Minibinder variants against a Bacillota ferredoxin

The target is a ferredoxin from Bacillota.

Target sequence: MKTLAELEEIRKKMQSKVNIREHGSNVTRIVVGMATCGIAAGARPVLNKIAEEVAKRNLKDVIVTQTGCIGICQYEPVVEVYVPGQEKVTYVKMTPEKAVRMVNDHIVNGNVVYEYTIGAVAK

Starting binder: SPEALKLVDRLIEKFKDDKDIVKLLEEAKRYLKDAKPPDVYDFIAVFNRTIALLGKLNEDDADIVYELIDILYERLEDLIDEVDEEARKNQ

Predicted starting complex, target first:
């Protein structure tokens, strides 16, 4: 995982698998952007905190994973949430503290945290 | 795959003094070896805990665990596909 080519191949695999599995799965997917600019903006602590919160709550129907560049570096760290039967929600400028709220409100209780979404932040 | 099992064994030896990490890695190893793990949802829990392990690691060890995470993810998605396929056959 050291070259741009290797990172791009991982990104394509993960994106393809998410798309393929949309219709048959009862599994929620939380995807953290882990490109170079995302990592510099703090994506790794965000990924780790989400995984920690999901594990502590024993949410066995939630997969936490990473992807390559999402293409909106000015909004990093970016977190995309795919709940079965709902449209994708994109959270931006995430922090570990915001991730805790996102897991509690959106993942556990079904209430999107609209103030963290790209639509709310980007105006 | 044989490379994945070698990678897990390297990590187990490296962290042998941390019994919580070893226990997690042994669970992950079982899901890489078994043709039919007993519960896909238990594997999801193991997968997410492996990602959380990254927060405990220096950069060199994290690179190794990222490679393991990719392999576990591929296995997990294959298993989910098998479960979904079985559900379609039974409708």

All structures and binding effects described here are predicted by computation rather than measured.

The first mutant, P38E, ranks better than the starting design and becomes the current lead. Neither proline nor glutamate at this helix 3 position keeps a steady contact with the target, so local contacts do not explain the gain. The binder does shift, and its D84 gains a hydrogen bond to the backbone of target S25.

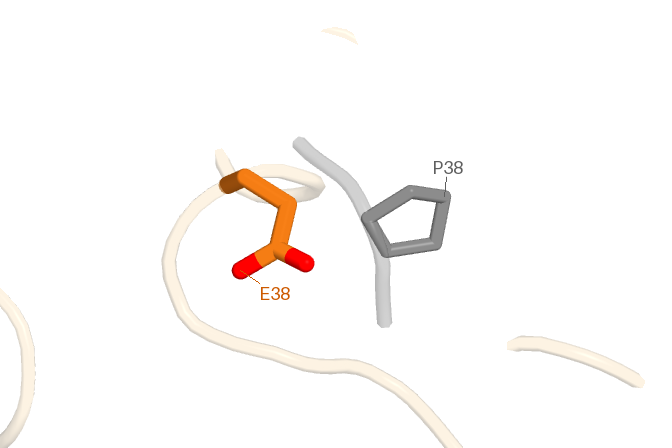
P38E, with the old binder laid onto the new pose, the old side chain gray and the new one orange; target residues, blue elsewhere, are too distant to draw. These views use one predicted model apiece and draw its polar contacts as dashes; a bond that most other predictions lack is treated as absent in the text.

N48V ranks far worse than the current lead. On helix 3, the binder's asparagine hydrogen-bonds to the backbone of target V62 and V64 and rests against V64. Valine's side chain cannot form those bonds, which may be why the model finds no reliable placement for this mutant.

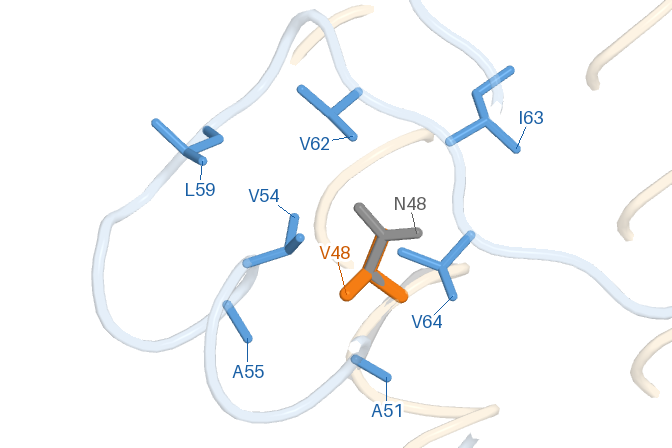
N48V laid onto the earlier pose, near target V62, I63 and V64.

L54D, also on helix 3, is predicted to weaken binding greatly. The leucine only grazes target L47 and N48, yet with aspartate the binder cannot be placed with confidence. So little contact hardly explains the loss; a charge beside nonpolar surface, or a less stable helix, might.

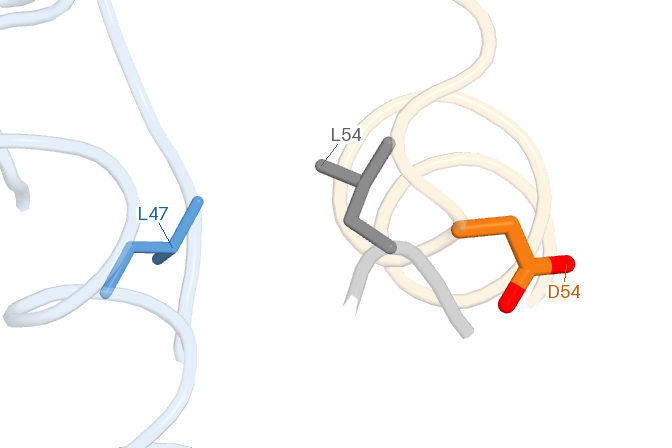
L54D beside target L47.

Y73Q outperforms the current lead in silico by a wide margin and is carried forward. On helix 4, glutamine keeps tyrosine's contact with target T65 and adds a hydrogen bond to the backbone of target Q66. The pose shifts, bringing binder Y41 against target I20 and S25, with a hydrogen bond to the S25 backbone. A slimmer, flexible amide probably suits this target strand better than a ring.

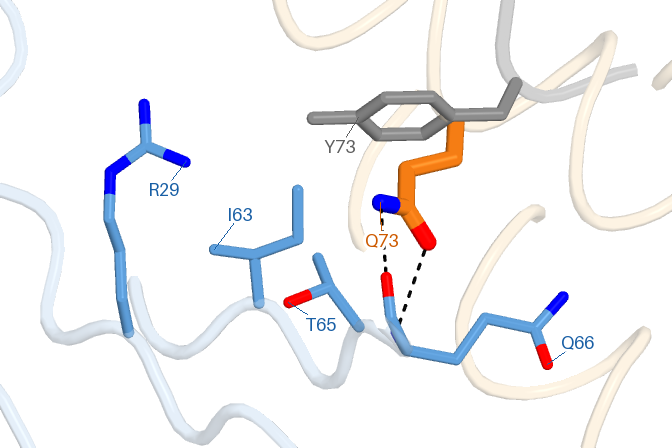
Y73Q with target R29, I63, T65 and Q66.

N90L ranks about the same and is not kept. At the end of helix 4, it trades a hydrogen bond to the backbone of target R21 for packing against that residue, apparently an even exchange.

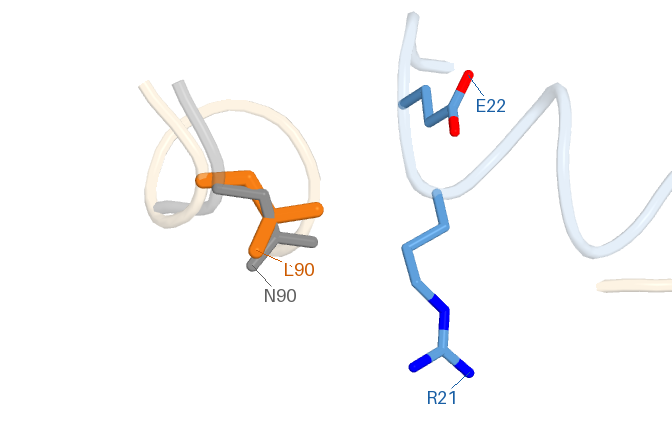
N90L beside target R21 and E22.

The double mutant Y41R/K56H leaves predicted binding about level, so the current lead stands. On helix 3, arginine retains tyrosine's bond to the target S25 backbone and its contacts with K60 and D61, but loses the packing on I20 and S25. Histidine gives up lysine's salt bridge to target E52 and most of its contact with target N48. The lost contacts seem dispensable, although neither mutation is tested alone.

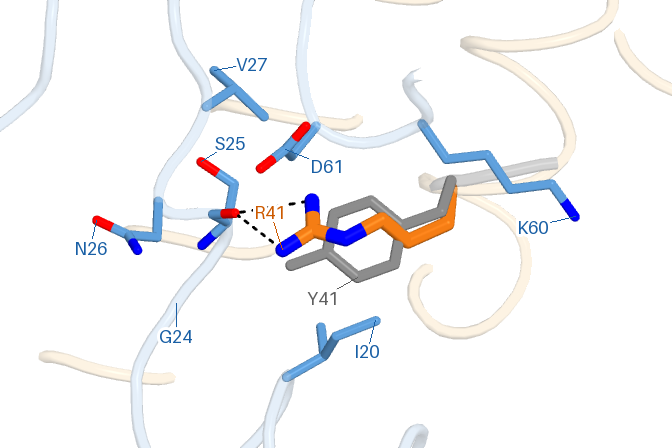
Y41R among target I20, S25, K60 and D61.

D42A is expected to be a weaker binder and is dropped. It removes the salt bridge from helix 3 to target K60, and binder A45 also loses touch with that lysine. The aspartate plausibly both offsets the charge and holds the lysine in place for packing.

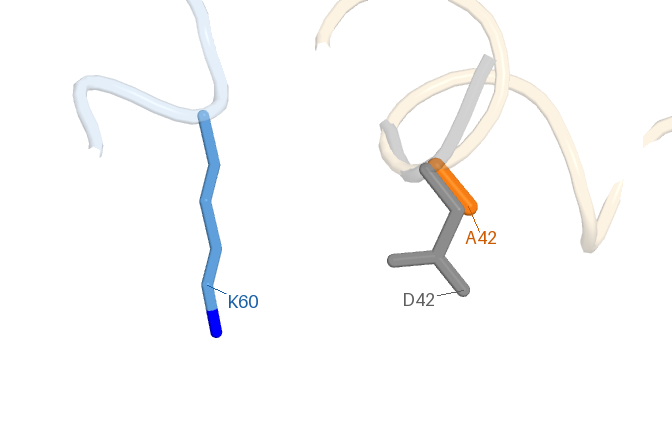
D42A facing target K60.

I44F underperforms badly in silico. Isoleucine on helix 3 sits against target K60 and I63, whereas phenylalanine reaches I20, V27 and I63 in a shifted pose. New contacts form with target T65 and R21, but binder Y41 loses its hold on target I20 and S25. The ring may be too bulky for the previous arrangement.

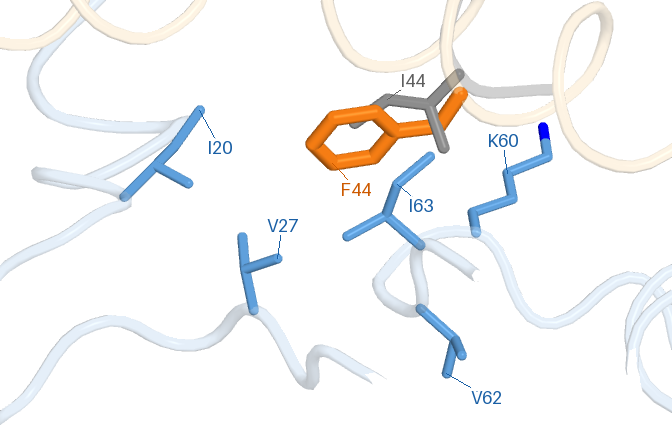
I44F near target I20, V27, K60 and I63, with the old binder laid onto the new pose.

F47H/L54A is predicted to strengthen binding, and both helix 3 mutations join the current lead. Where phenylalanine leaned on target I63, histidine hydrogen-bonds to the backbone of target V64. Alanine just brushes target N48, replacing a leucine that by now has no steady contact, and binder Y66 leaves target M34. The new backbone bond is an attractive explanation, but neither mutation can be credited separately.

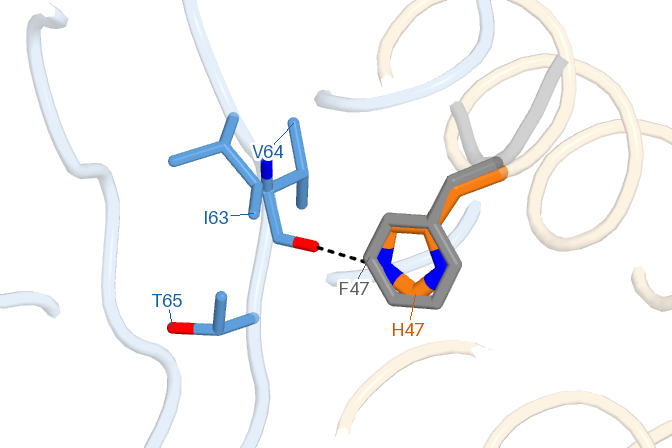
F47H alongside target I63, V64 and T65.

With D63W/N90E, the ranking hardly moves, and the pair is set aside. Near the start of helix 4, tryptophan forfeits a salt bridge to target R44; at the far end, glutamate replaces the bond to the target R21 backbone with a salt bridge to its side chain. Binder E38 also meets target K17. These changes may cancel, or each may matter little.

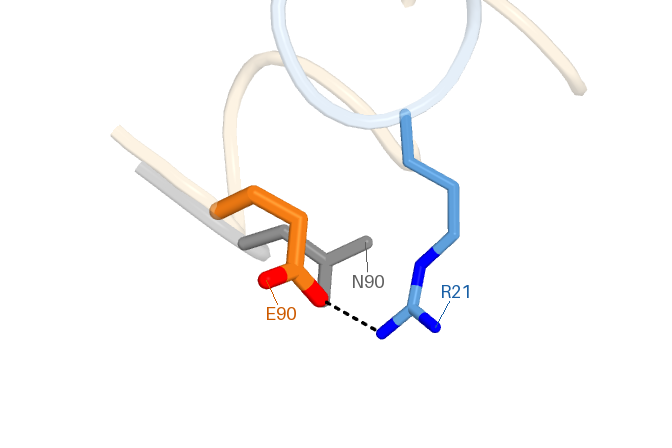
N90E next to target R21.

By the model, G55H is about as likely to bind as the current lead, which stays. Both residues merely skim target N48 from helix 3. Elsewhere, binder I44 and R49 gain contacts with target V27 and A55, while binder I51 loses a hydrogen bond to target N48 and binder A52 leaves target A51.

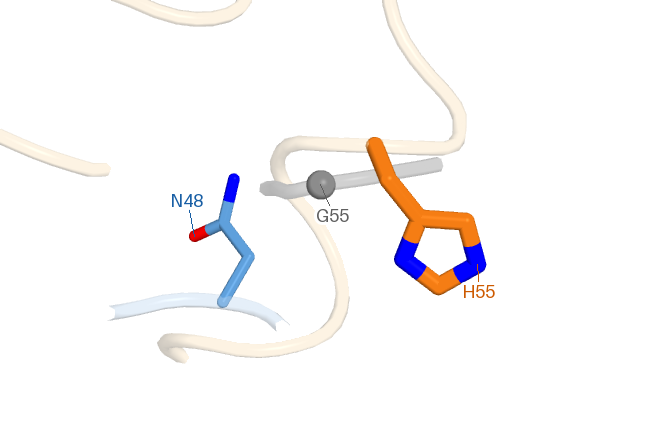
G55H near target N48.

N48L ranks worse. Leucine nestles against target A51, V54 and V64 but cannot make asparagine's backbone bonds. Binder D42 and A45 also lose target K60, and binder I44 loses target I63. Together with N48V, this suggests that nonpolar packing cannot replace hydrogen bonding here.

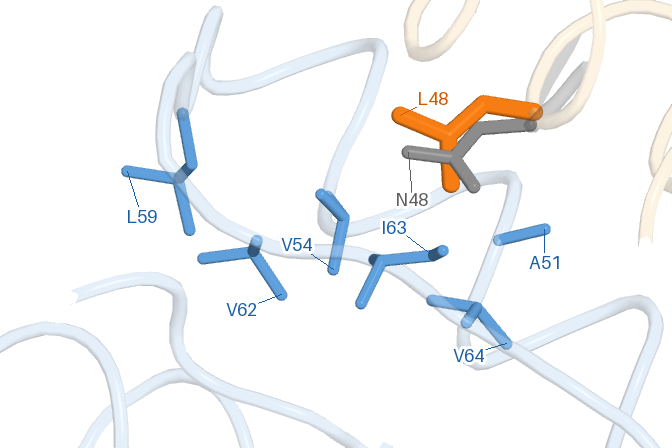
N48L among target A51, V54, V62 and V64.

Y66Q makes no clear difference to predicted binding and is not retained. The helix 4 tyrosine lies against target R44 and hydrogen-bonds to target N48, while glutamine bonds to the target's Q66 instead. The salt bridge from binder D63 to target R44 also goes, again without evident cost.

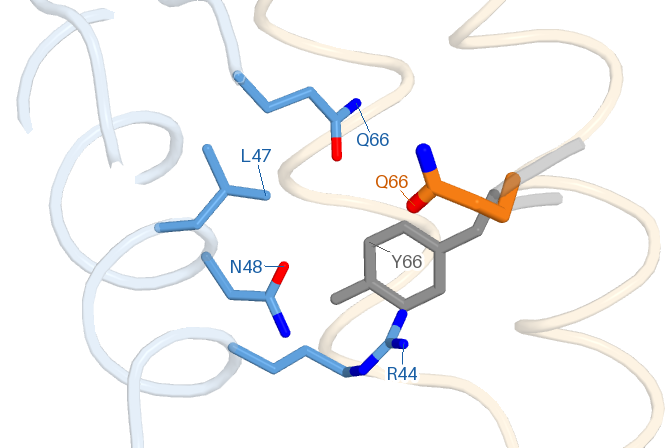
Y66Q with target R44, L47, N48 and Q66.

A87D ties with the current lead in silico and does not replace it. Alanine, late in helix 4, lightly touches the target from I20 to G24, and aspartate only grazes target N26. Binder Y41 and V83 lose target I20, and Y41 its bond to target S25, perhaps offset by new packing on target V27 and S25.

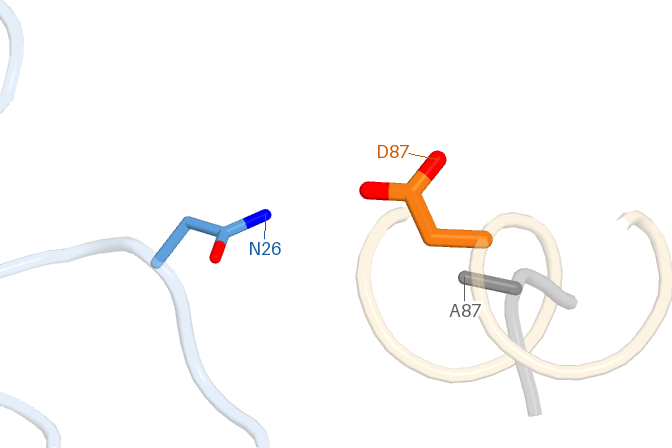
A87D near target N26, with the old binder laid onto the new pose.

V83L is expected to bind about equally well and is left out. Leucine on helix 4 keeps valine's contact with target I20 but not those with G24 and S25, suggesting that this packing on the loop is optional. Binder I44 takes over from I80 against target V27.

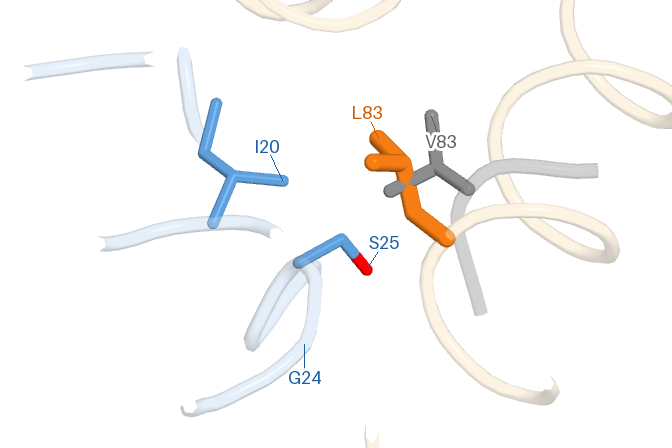
V83L beside target I20, G24 and S25.

For A45M, the ranking is essentially unchanged, and the current lead remains. Methionine extends this helix 3 position's contact from target K60 to A55 and N58, but covering more surface brings no predicted benefit.

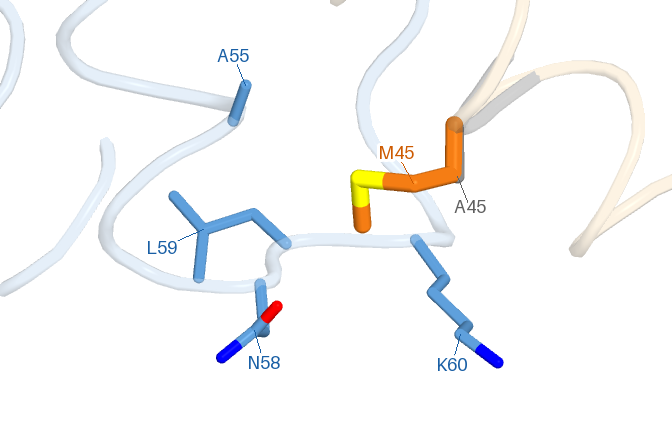
A45M with target A55, N58, L59 and K60.

H47W/I51L is much less likely to bind, by the model. Tryptophan preserves the bond to the target V64 backbone and adds packing on I63. Leucine keeps isoleucine's contacts with target L47, A51 and V64, but its backbone no longer bonds to target N48. Despite some gains elsewhere, binder Y41 and V83 lose the same contacts as in the neutral A87D, so those losses alone are an unlikely cause. Crowding along helix 3 is possible, though the blame cannot be divided between the mutations.

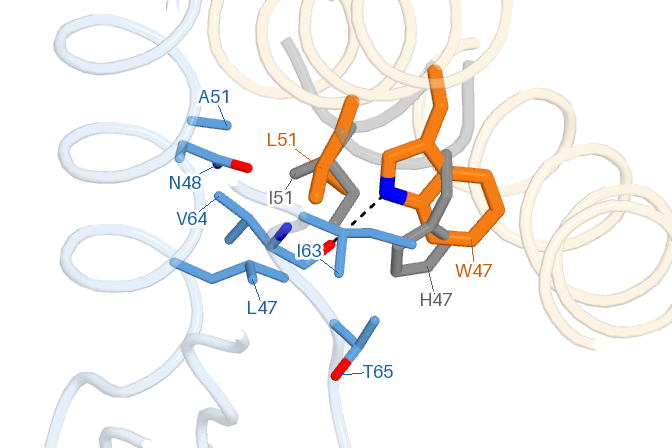
H47W/I51L against target L47, N48, A51, I63, V64 and T65.

A87M ranks level with the current lead and is not adopted. Like aspartate, methionine swaps alanine's glancing contacts for a faint one with target N26. Binder I80 gains target I63, while binder Y41 and V83 come away from target I20. Position 87 appears too peripheral to matter much.

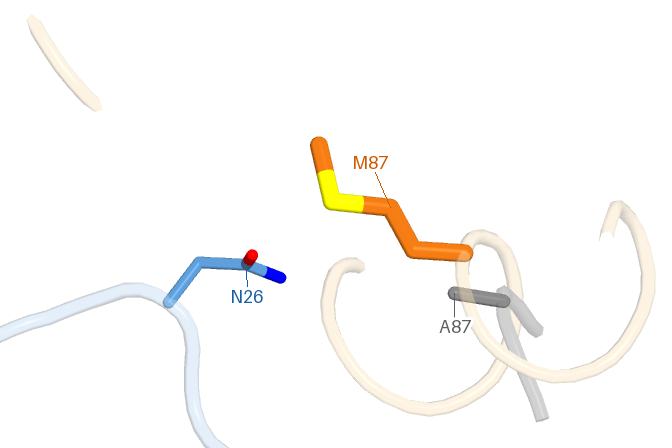
A87M near target N26, with the old binder overlaid on the new pose.

The best design overall is P38E/F47H/L54A/Y73Q, which ranks far better than the start and has a confidently predicted interface.

Final binder: SPEALKLVDRLIEKFKDDKDIVKLLEEAKRYLKDAKPEDVYDFIAVHNRTIALAGKLNEDDADIVYELIDILQERLEDLIDEVDEEARKNQ

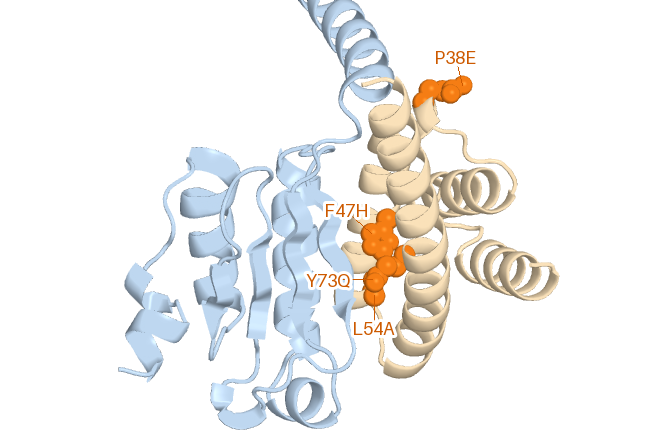
The final complex, with the target pale blue, the binder pale orange and the side chains of P38E/F47H/L54A/Y73Q as orange spheres.

The predictions favor a binder whose helices 3 and 4 offer hydrogen bonds to the backbone of the target strand from V62 to Q66. On the binder, that means asparagine at 48 and glutamine at 73, with histidine at 47 supported only in combination with alanine at 54. Around them, the model prefers an aspartate at 42 to pair with target K60 and a moderately sized aliphatic residue at 44 against target I63. Isoleucine at 51 covers target L47, A51 and V64, and glutamate at 38 is favored for no clear local reason.

The binder changes to avoid, by these predictions, are nonpolar residues at 48, loss of the acid at 42, phenylalanine at 44, aspartate at 54 and the H47W/I51L pair. Binder positions 45, 55, 66, 83, 87 and 90 accept the substitutions tried without gain, as do 41, 56 and 63 within double mutants. Enlarging a side chain to touch more of this target is not, by itself, expected to strengthen binding.